Minibinder swaps against endoribonuclease YbeY

A loop tyrosine stood out at the binding site on the target, endoribonuclease YbeY. Together with nearby phenylalanines, it formed an aromatic surface under the helix of a 63-residue minibinder. All structures and outcomes here were predicted by a model, and none came from an experiment.

Target sequence: MKRTVRSEGLGVRSNTSRLTPHASPAKVAVQYACPAAGLPGEAEIIRWARAALTDRRGSITVRIVDEQEGAALNRSYRHKRGATNVLSFPFEPPEGVAPSVQDYLGDIVICAPVVAREAQEQHKPGEAHWAHMVVHGCLHLVGHDHQREAEARTMEALETRIMDKLSYPDPYLEHELPNL

Starting binder sequence: MEKLLATSKFDGVTYEFYRDTDTGELSVYAYDEDGNELDESSIDDFILAQFEMTVQIQELLKR

Computed backbone of the complex, before any changes:
Amino acid sequence: MKRTVRSEGLGVRSNTSRLTPHASPAKVAVQYACPAAGLPGEAEIIRWARAALTDRRGSITVRIVDEQEGAALNRSYRHKRGATNVLSFPFEPPEGVAPSVQDYLGDIVICAPVVAREAQEQHKPGEAHWAHMVVHGCLHLVGHDHQREAEARTMEALETRIMDKLSYPDPYLEHELPNL
Amino acid sequence: MEKLLATSKFDGVTYEFYRDTDTGELSVYAYDEDGNELDESSIDDFILAQFEMTVQIQELLKR
């Protein structure tokens, strides 16, 4: 028997160990909105996201979509045709919501077919390109207040450092595979 | 009738987010790793914020 959660129950909180400090790192949820076969597993996505978020408070969702949903979101949110690899949707909580709800950073949406094509076009292992997409999206969520384009070079350096800690190559080396 | 909006996983728990197509009422169900339904005390504010964001994004898809 399934249960319905009413809005009045938002303040009801378990006093279990789920809310203890050892369960306090950045919360990362994964939504598969397309068949999951051949996609990164939940544990891999969480590991990549946590590396980008470090010890920051805050929570995110990673939603993995097909090209149809990706194109629809890119059209509705960015007013552009076709799907893009990653979209970041910062959470803008209404005034008066509980502090724990205010800690939600937002969602990143990753279009799996686009990521697969880019990895092939750029001659990258799919796993490395997926990791980069997750890291990139997370950094946008935590830095969406930064509006200077000079920050793009700083962000690329941070991405490269995080990718190195994850044991992946520099994602911005264009000619590392010169004679394939 | 309830329409599944999304399935989400967190900390070994699977959550299913629904909207009733007749009333607009929102519902979340939680399941452990064995598929047993958990009661609402296992659903914290993080999941409710995620649900709210999911609904907002689904509204964009209707445009």
């Amino acid at each position: 028997m399934k249960r319905t959660v009413r809005s009045e129950g938002l303040g009801v909180r378990s006093n279990t160990s789920r809310l203890t400090p050892h369960a306090s790192p950045a919360k990362v949820a994964v939504q598969y909105a397309c068949p999951a076969a051949g996609l990164p597993g939940e544990a891999e996505i969480i590991r990549w996201a946590r590396a980008a978020l470090t010890d920051r408070r805050g929570s995110i969702t990673v939603r993995i979509v097909d090209e149809q949903e990706g194109a629809a979101l890119n059209r509705s949110y960015r007013h552009k045709r076709g799907a893009t690899n990653v979209l970041s949707f910062p959470f803008e909580p209404p005034e008066g919501v509980a502090p724990s709800v205010q800690d939600y950073l937002g969602d990143i949406v990753i279009c799996a077919p686009v990521v697969a094509r880019e990895a092939q076009e750029q001659h990258k292992p799919g796993e490395a390109h997926w990791a980069h997409m997750v890291v990139h999206g997370c950094l946008h969520l935590v830095g969406h207040d930064h509006q200077r384009e000079a920050e793009a070079r700083t962000m690329e350096a941070l991405e490269t450092r995080i990718m190195d800690k994850l044991s992946y190559p520099d994602p911005y080396l264009e000619h590392e595979l010169p004679n394939l | 009738m309830e329409k599944l909006l999304a399935t989400s996983k967190f900390d070994g728990v699977t959550y299913e987010f629904y909207r009733d197509t007749d009333t607009g009422e929102l519902s979340v169900y939680a399941y452990d790793e064995d598929g047993n339904e958990l009661d609402e005390s296992s659903i914290d504010d993080f999941i409710l914020a995620q649900f709210e964001m999911t609904v907002q994004i689904q509204e964009l898809l209707k445009r």

At the start, binder Phe46, Ala49, Gln50 and Met53 gathered around that tyrosine, target Tyr104, while the binder's first strand made a backbone hydrogen bond from Lys9 to target Val30. Each swap was made in the binder, on the best design so far, called the template.

1. Leu26→Asn, placed in the template, seemed inconsequential for predicted binding. On the third strand, leucine had only grazed target Thr4 and Val5, whereas asparagine lay against Val5 and paired with its backbone. Binder Ser8 gained contact with target Gln31, and binder Leu48 moved from target Leu10 to Val5. These shifts brought no net advantage, and the swap was not kept.

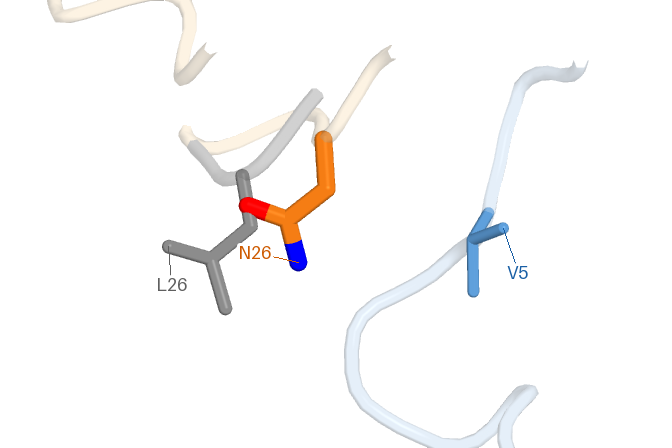
Leu26→Asn beside target Val5, with the old side chain in gray, the new one in orange and the target in blue. Here and below, any dashes link polar atoms that lie close in one sampled model; some don't hold up in repeat predictions, and the text doesn't count them.

2. With Tyr29→Phe, binding was expected to stay level with the template. This third-strand tyrosine had rested on target Lys2 and Arg3, and phenylalanine met target Met1 instead. The hydroxyl appeared dispensable, but removing it gained nothing, so tyrosine stayed.

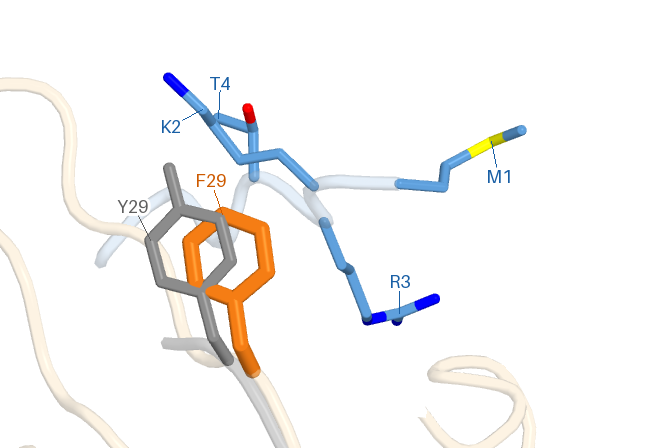
Tyr29→Phe with target Met1, Lys2, Arg3 and Thr4.

3. Against the template, Leu60→Met tied on predicted affinity. Near the end of the helix, leucine had touched target Phe89 and hydrogen-bonded through its backbone to target Ser76. Methionine lacked that bond but lay against target Ser76, Tyr77 and Phe89. Its longer reach may have offset the loss, and the template was unchanged.

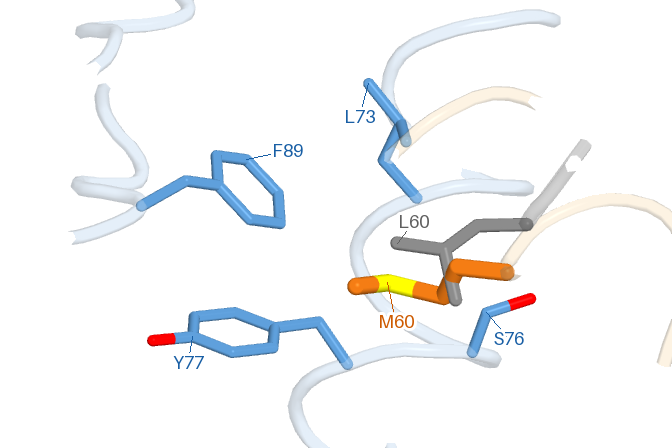
Leu60→Met with target Leu73, Ser76, Tyr77 and Phe89.

4. Tyr29→Met looked binding-neutral in the model. Methionine gave up the ring's contacts with target Lys2 and Arg3 and found no lasting replacement. Taken with the phenylalanine design, this suggested that the side chain at position 29 contributed little. The template again stood.

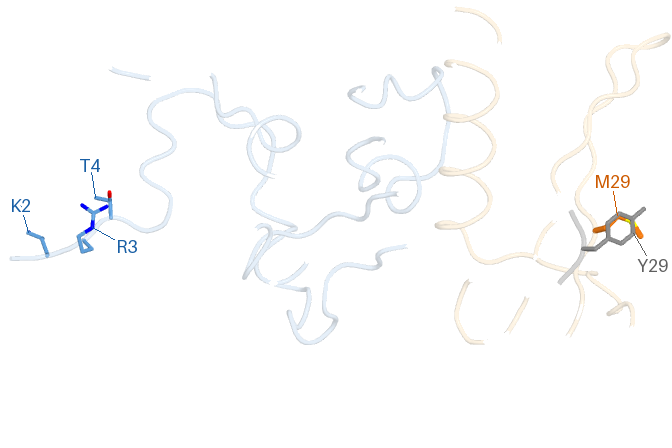
Tyr29→Met with target Lys2, Arg3 and Thr4.

5. The Asp44→Gln design was predicted to be a worse binder than the template. In the loop before the helix, aspartate had formed a salt bridge with target Lys27, which neutral glutamine cannot do. The lost charge was a plausible cause, although the model could not place this design reliably enough to show new contacts. Aspartate was retained.

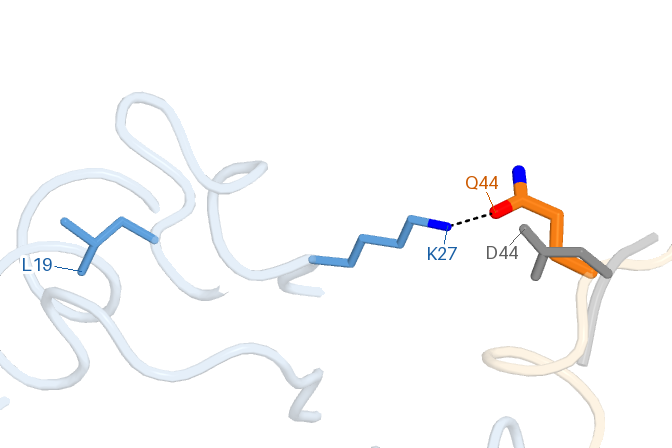
Asp44→Gln with target Leu19 and Lys27.

6. In the template, Gln50→His appeared unfavorable to modelled binding. From the helix, glutamine had hydrogen-bonded to target Thr61 and fitted against both it and target Tyr104. The histidine design had no dependable bound arrangement and was dropped. A rigid ring may have suited this space less well than a slim, flexible side chain.

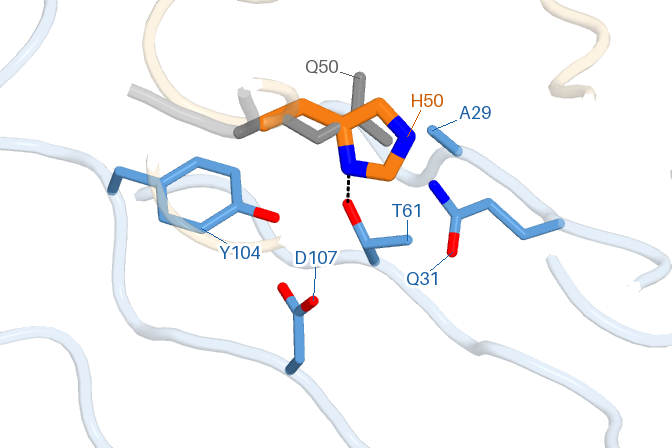
Gln50→His with target Ala29, Gln31, Thr61, Tyr104 and Asp107.

7. With Leu61→Ala, binding was expected to increase relative to the template. At the helix end, leucine had touched target Ala72 and Leu73, while alanine reached only Leu73. Binder Ser8 and Tyr29 picked up target Gln31 and Met1, respectively, and binder Glu25 hydrogen-bonded to target Thr4, though binder Asp45 lost its bond to target Ser100. Less bulk may have let the binder settle differently. This design became the template.

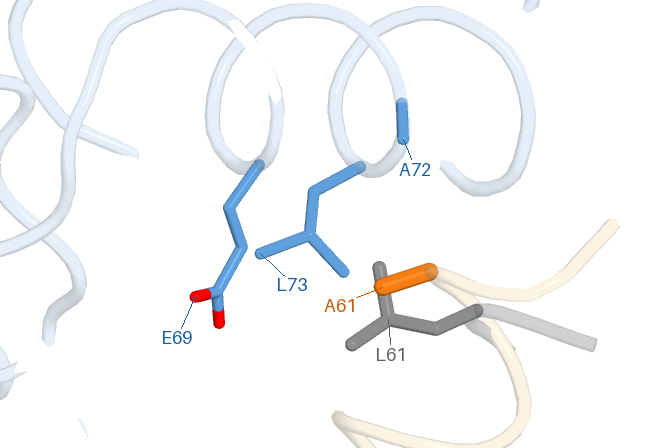
Leu61→Ala with target Glu69, Ala72 and Leu73.

8. Phe46→Tyr lost to the template on predicted affinity. Early in the helix, phenylalanine had nestled among target Lys27, Ala29, Ser59 and Tyr104, and tyrosine kept only Lys27. The backbone bond from binder Lys9 to target Val30 also disappeared. The added hydroxyl probably fitted this niche poorly, and the swap was discarded.

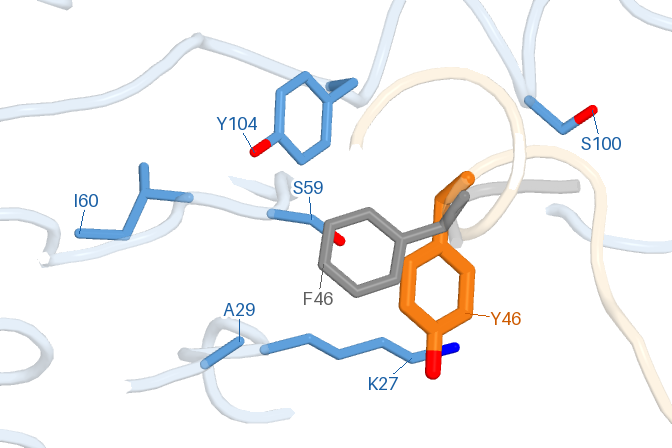
Phe46→Tyr with target Lys27, Ala29, Ser59 and Tyr104 among the residues drawn.

9. Leu48→Gly seemed to hurt computed binding. In the current template this helix leucine leaned on target Arg3, whereas glycine held no stable contact. Binder Val28 also lost Arg3, and new contacts from binder Asp45 to target Ser100 and Val101 did not compensate. Besides removing a side chain, glycine may have loosened the helix. Leucine stayed.

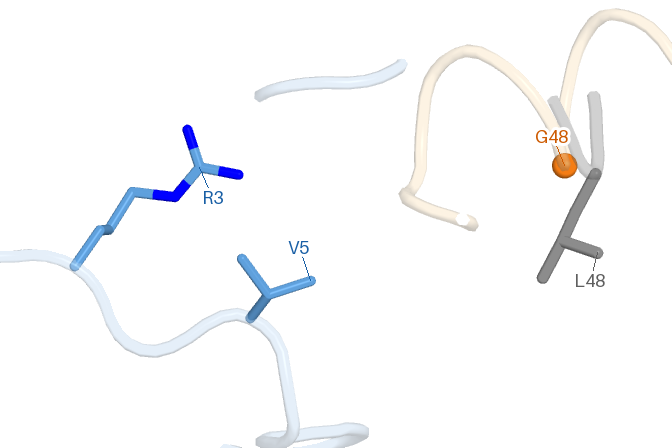
Leu48→Gly with target Arg3 and Val5.

10. The Thr54→Ser design was modelled as a far worse binder than the template. Mid-helix, threonine had hydrogen-bonded to target Gln31. Serine also carries a hydroxyl, yet this design could not be positioned with confidence and was rejected. Threonine's methyl group may have oriented the hydroxyl or filled space beside it.

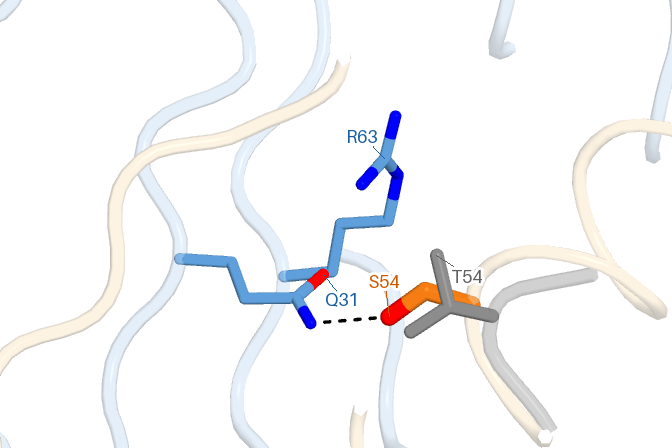
Thr54→Ser with target Gln31 and Arg63.

11. Thr7→Gln, placed in the template, seemed favorable to predicted binding. Old and new residues alike, on the first strand, only skimmed target Val30, Gln31 and Tyr32, so local contacts did not explain the result. Elsewhere, binder Lys9 reached target Glu42 and binder Gln50 bonded to target Gln31, while contacts with target Met1, Thr4 and Ala29 were lost. The swap joined Ala61 in the template.

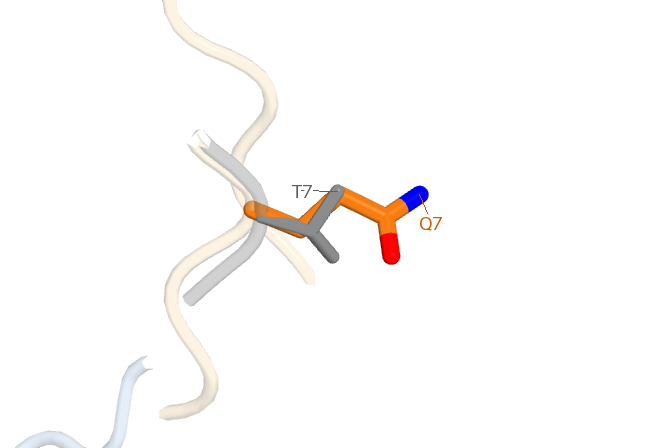
Thr7→Gln, with no target residue near enough to be drawn.

12. When Leu26→Asn was made on this template, binding was expected to decrease. Leucine had scarcely reached target Thr4 and Val5, and asparagine touched Val5 without the backbone bond seen in design 1. Binder Ala49 lost target Val101, and the hydrogen bond from binder Gln50 moved from target Gln31 to Thr61. These distant changes may have outweighed gains such as the salt bridge from binder Asp44 to target Lys27. Leucine remained.

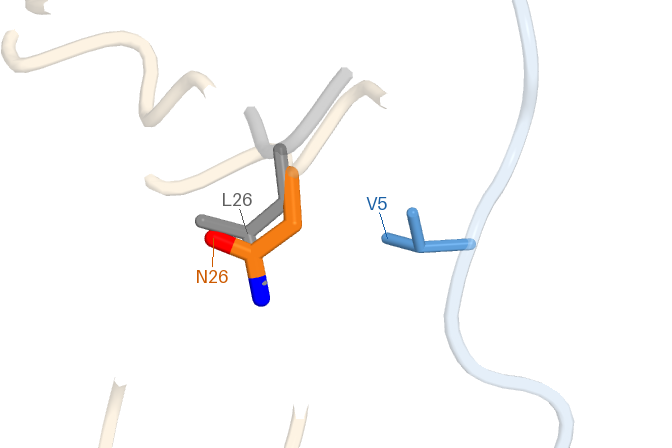
Leu26→Asn beside target Val5.

13. Against the template, Met53→Leu lost heavily on predicted affinity. The helix methionine had stretched across target Phe89, Phe91, Tyr104 and Asp107. Leucine traded Phe89 for target Gly106, and binder Gln50 again switched its bond from target Gln31 to Thr61. A shorter, branched side chain apparently could not span the aromatic surface, and the swap was dropped.

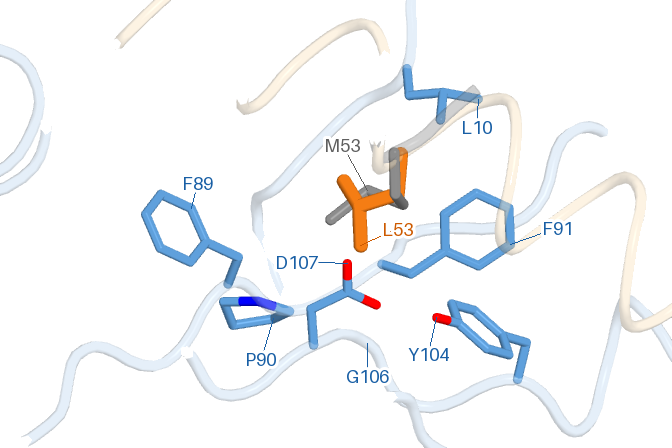
Met53→Leu with target residues including Phe89, Phe91, Tyr104, Gly106 and Asp107.

14. Ser8→His seemed to hurt modelled binding severely. On the first strand, serine had touched target Gln31, and histidine added target Ala29. However, neighboring binder Lys9 lost both its backbone bond to target Val30 and its contact with target Glu42. The larger ring may have pushed the strands apart, so serine stayed.

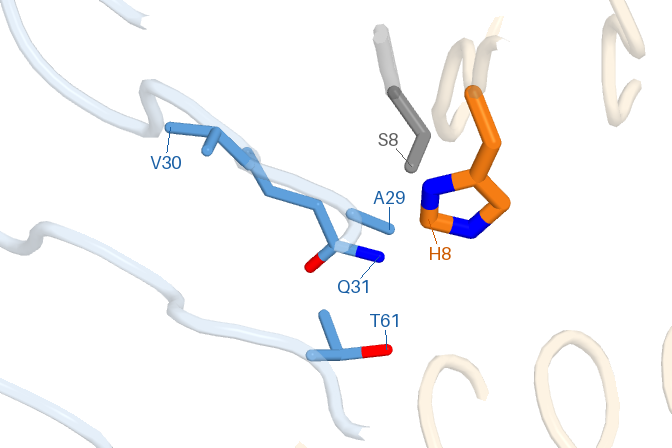
Ser8→His with target Ala29, Val30, Gln31 and Thr61.

15. The Met53→Phe design was predicted to be a worse binder than the template. Phenylalanine retained all of methionine's partners and added target Gly106, while the bond from binder Gln50 shifted from target Gln31 to Thr61. Touching more of the target was not enough, perhaps because a stiff ring adapted less well than methionine. The swap was not kept.

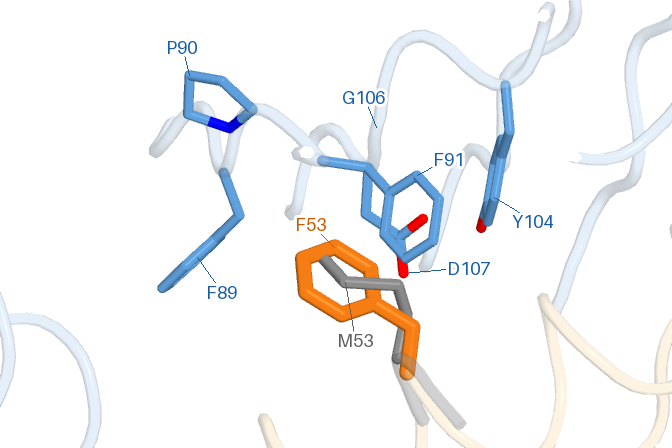
Met53→Phe with target Phe89, Pro90, Phe91, Tyr104, Gly106 and Asp107.

16. In the template, Phe46→Gln appeared unfavorable to computed binding. The ring's packing against target Ser59 and Tyr104 gave way to a hydrogen bond with Ser59. As with tyrosine here, binder Ser8 lost target Gln31 and binder Lys9 lost its bond to target Val30. A polar contact seemed a poor substitute for a fitted nonpolar ring, and phenylalanine stayed.

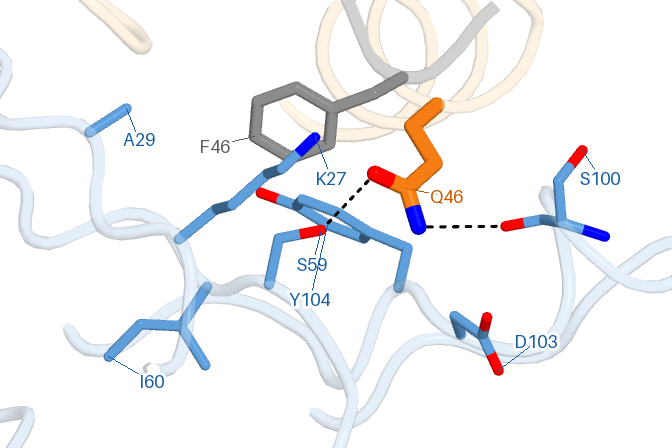
Phe46→Gln with target residues including Lys27, Ala29, Ser59 and Tyr104.

17. With Gln50→Glu, binding was expected to increase over the template. Glutamate preserved the hydrogen bond to target Gln31 and the contact with target Thr61, and also reached target Tyr104. Binder Asp44 regained its salt bridge with target Lys27, and binder Phe46 regained target Ala29. Unlike histidine, glutamate keeps glutamine's shape, and its carboxylate may have been a better hydrogen-bond acceptor. This design became the template.

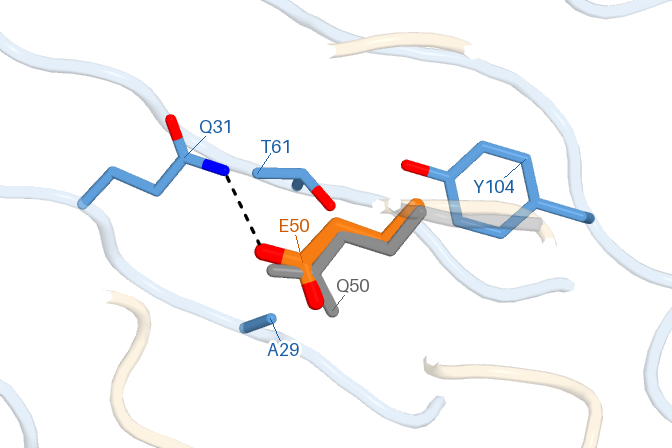
Gln50→Glu with target Ala29, Gln31, Thr61 and Tyr104.

18. Leu26→Asn lost to this template on predicted affinity. Leucine now lay against target Val5 and paired with its backbone, whereas asparagine kept no persistent target contact. The swap that had been neutral in design 1 thus had an interaction to disrupt here, which probably contributed to its cost. It was not kept.

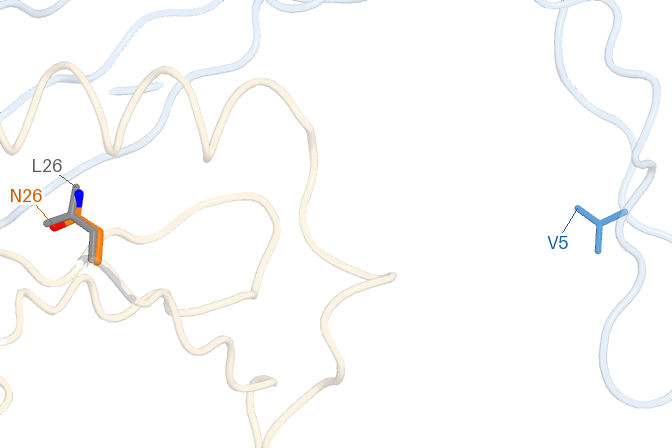
Leu26→Asn beside target Val5.

The best design overall was design 17, carrying Thr7→Gln + Gln50→Glu + Leu61→Ala. It was predicted to bind far better than the starting binder, and its interface was modelled with confidence.

Final binder sequence: MEKLLAQSKFDGVTYEFYRDTDTGELSVYAYDEDGNELDESSIDDFILAEFEMTVQIQELAKR

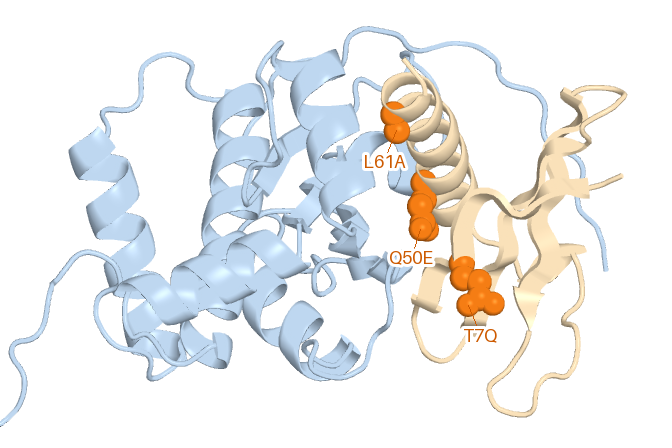
The whole final complex, with the target in pale blue, the binder in pale orange and the side chains changed by Thr7→Gln + Gln50→Glu + Leu61→Ala as orange spheres.

The predictions favored a helix closely fitted to the target's aromatic surface, with phenylalanine at binder position 46 beside target Tyr104 and flexible methionine at 53 across target Phe89 and Phe91. They also favored glutamate at 50 and threonine at 54, both bonded to target Gln31, and acidic aspartate at 44 facing target Lys27. Small residues were preferred at 61 and at 8, next to the backbone pairing with target Val30. Leucine was preferred at 26 and 48, against the target's N-terminal segment, and glutamine at 7 helped for unclear reasons. Positions 29 and 60 tolerated the hydrophobic swaps tried.

The predictions disfavored polar groups at binder position 46, a branched or aromatic side chain at 53, histidine at 8 or 50, neutral glutamine at 44, glycine at 48, and even the loss of a methyl group at 54.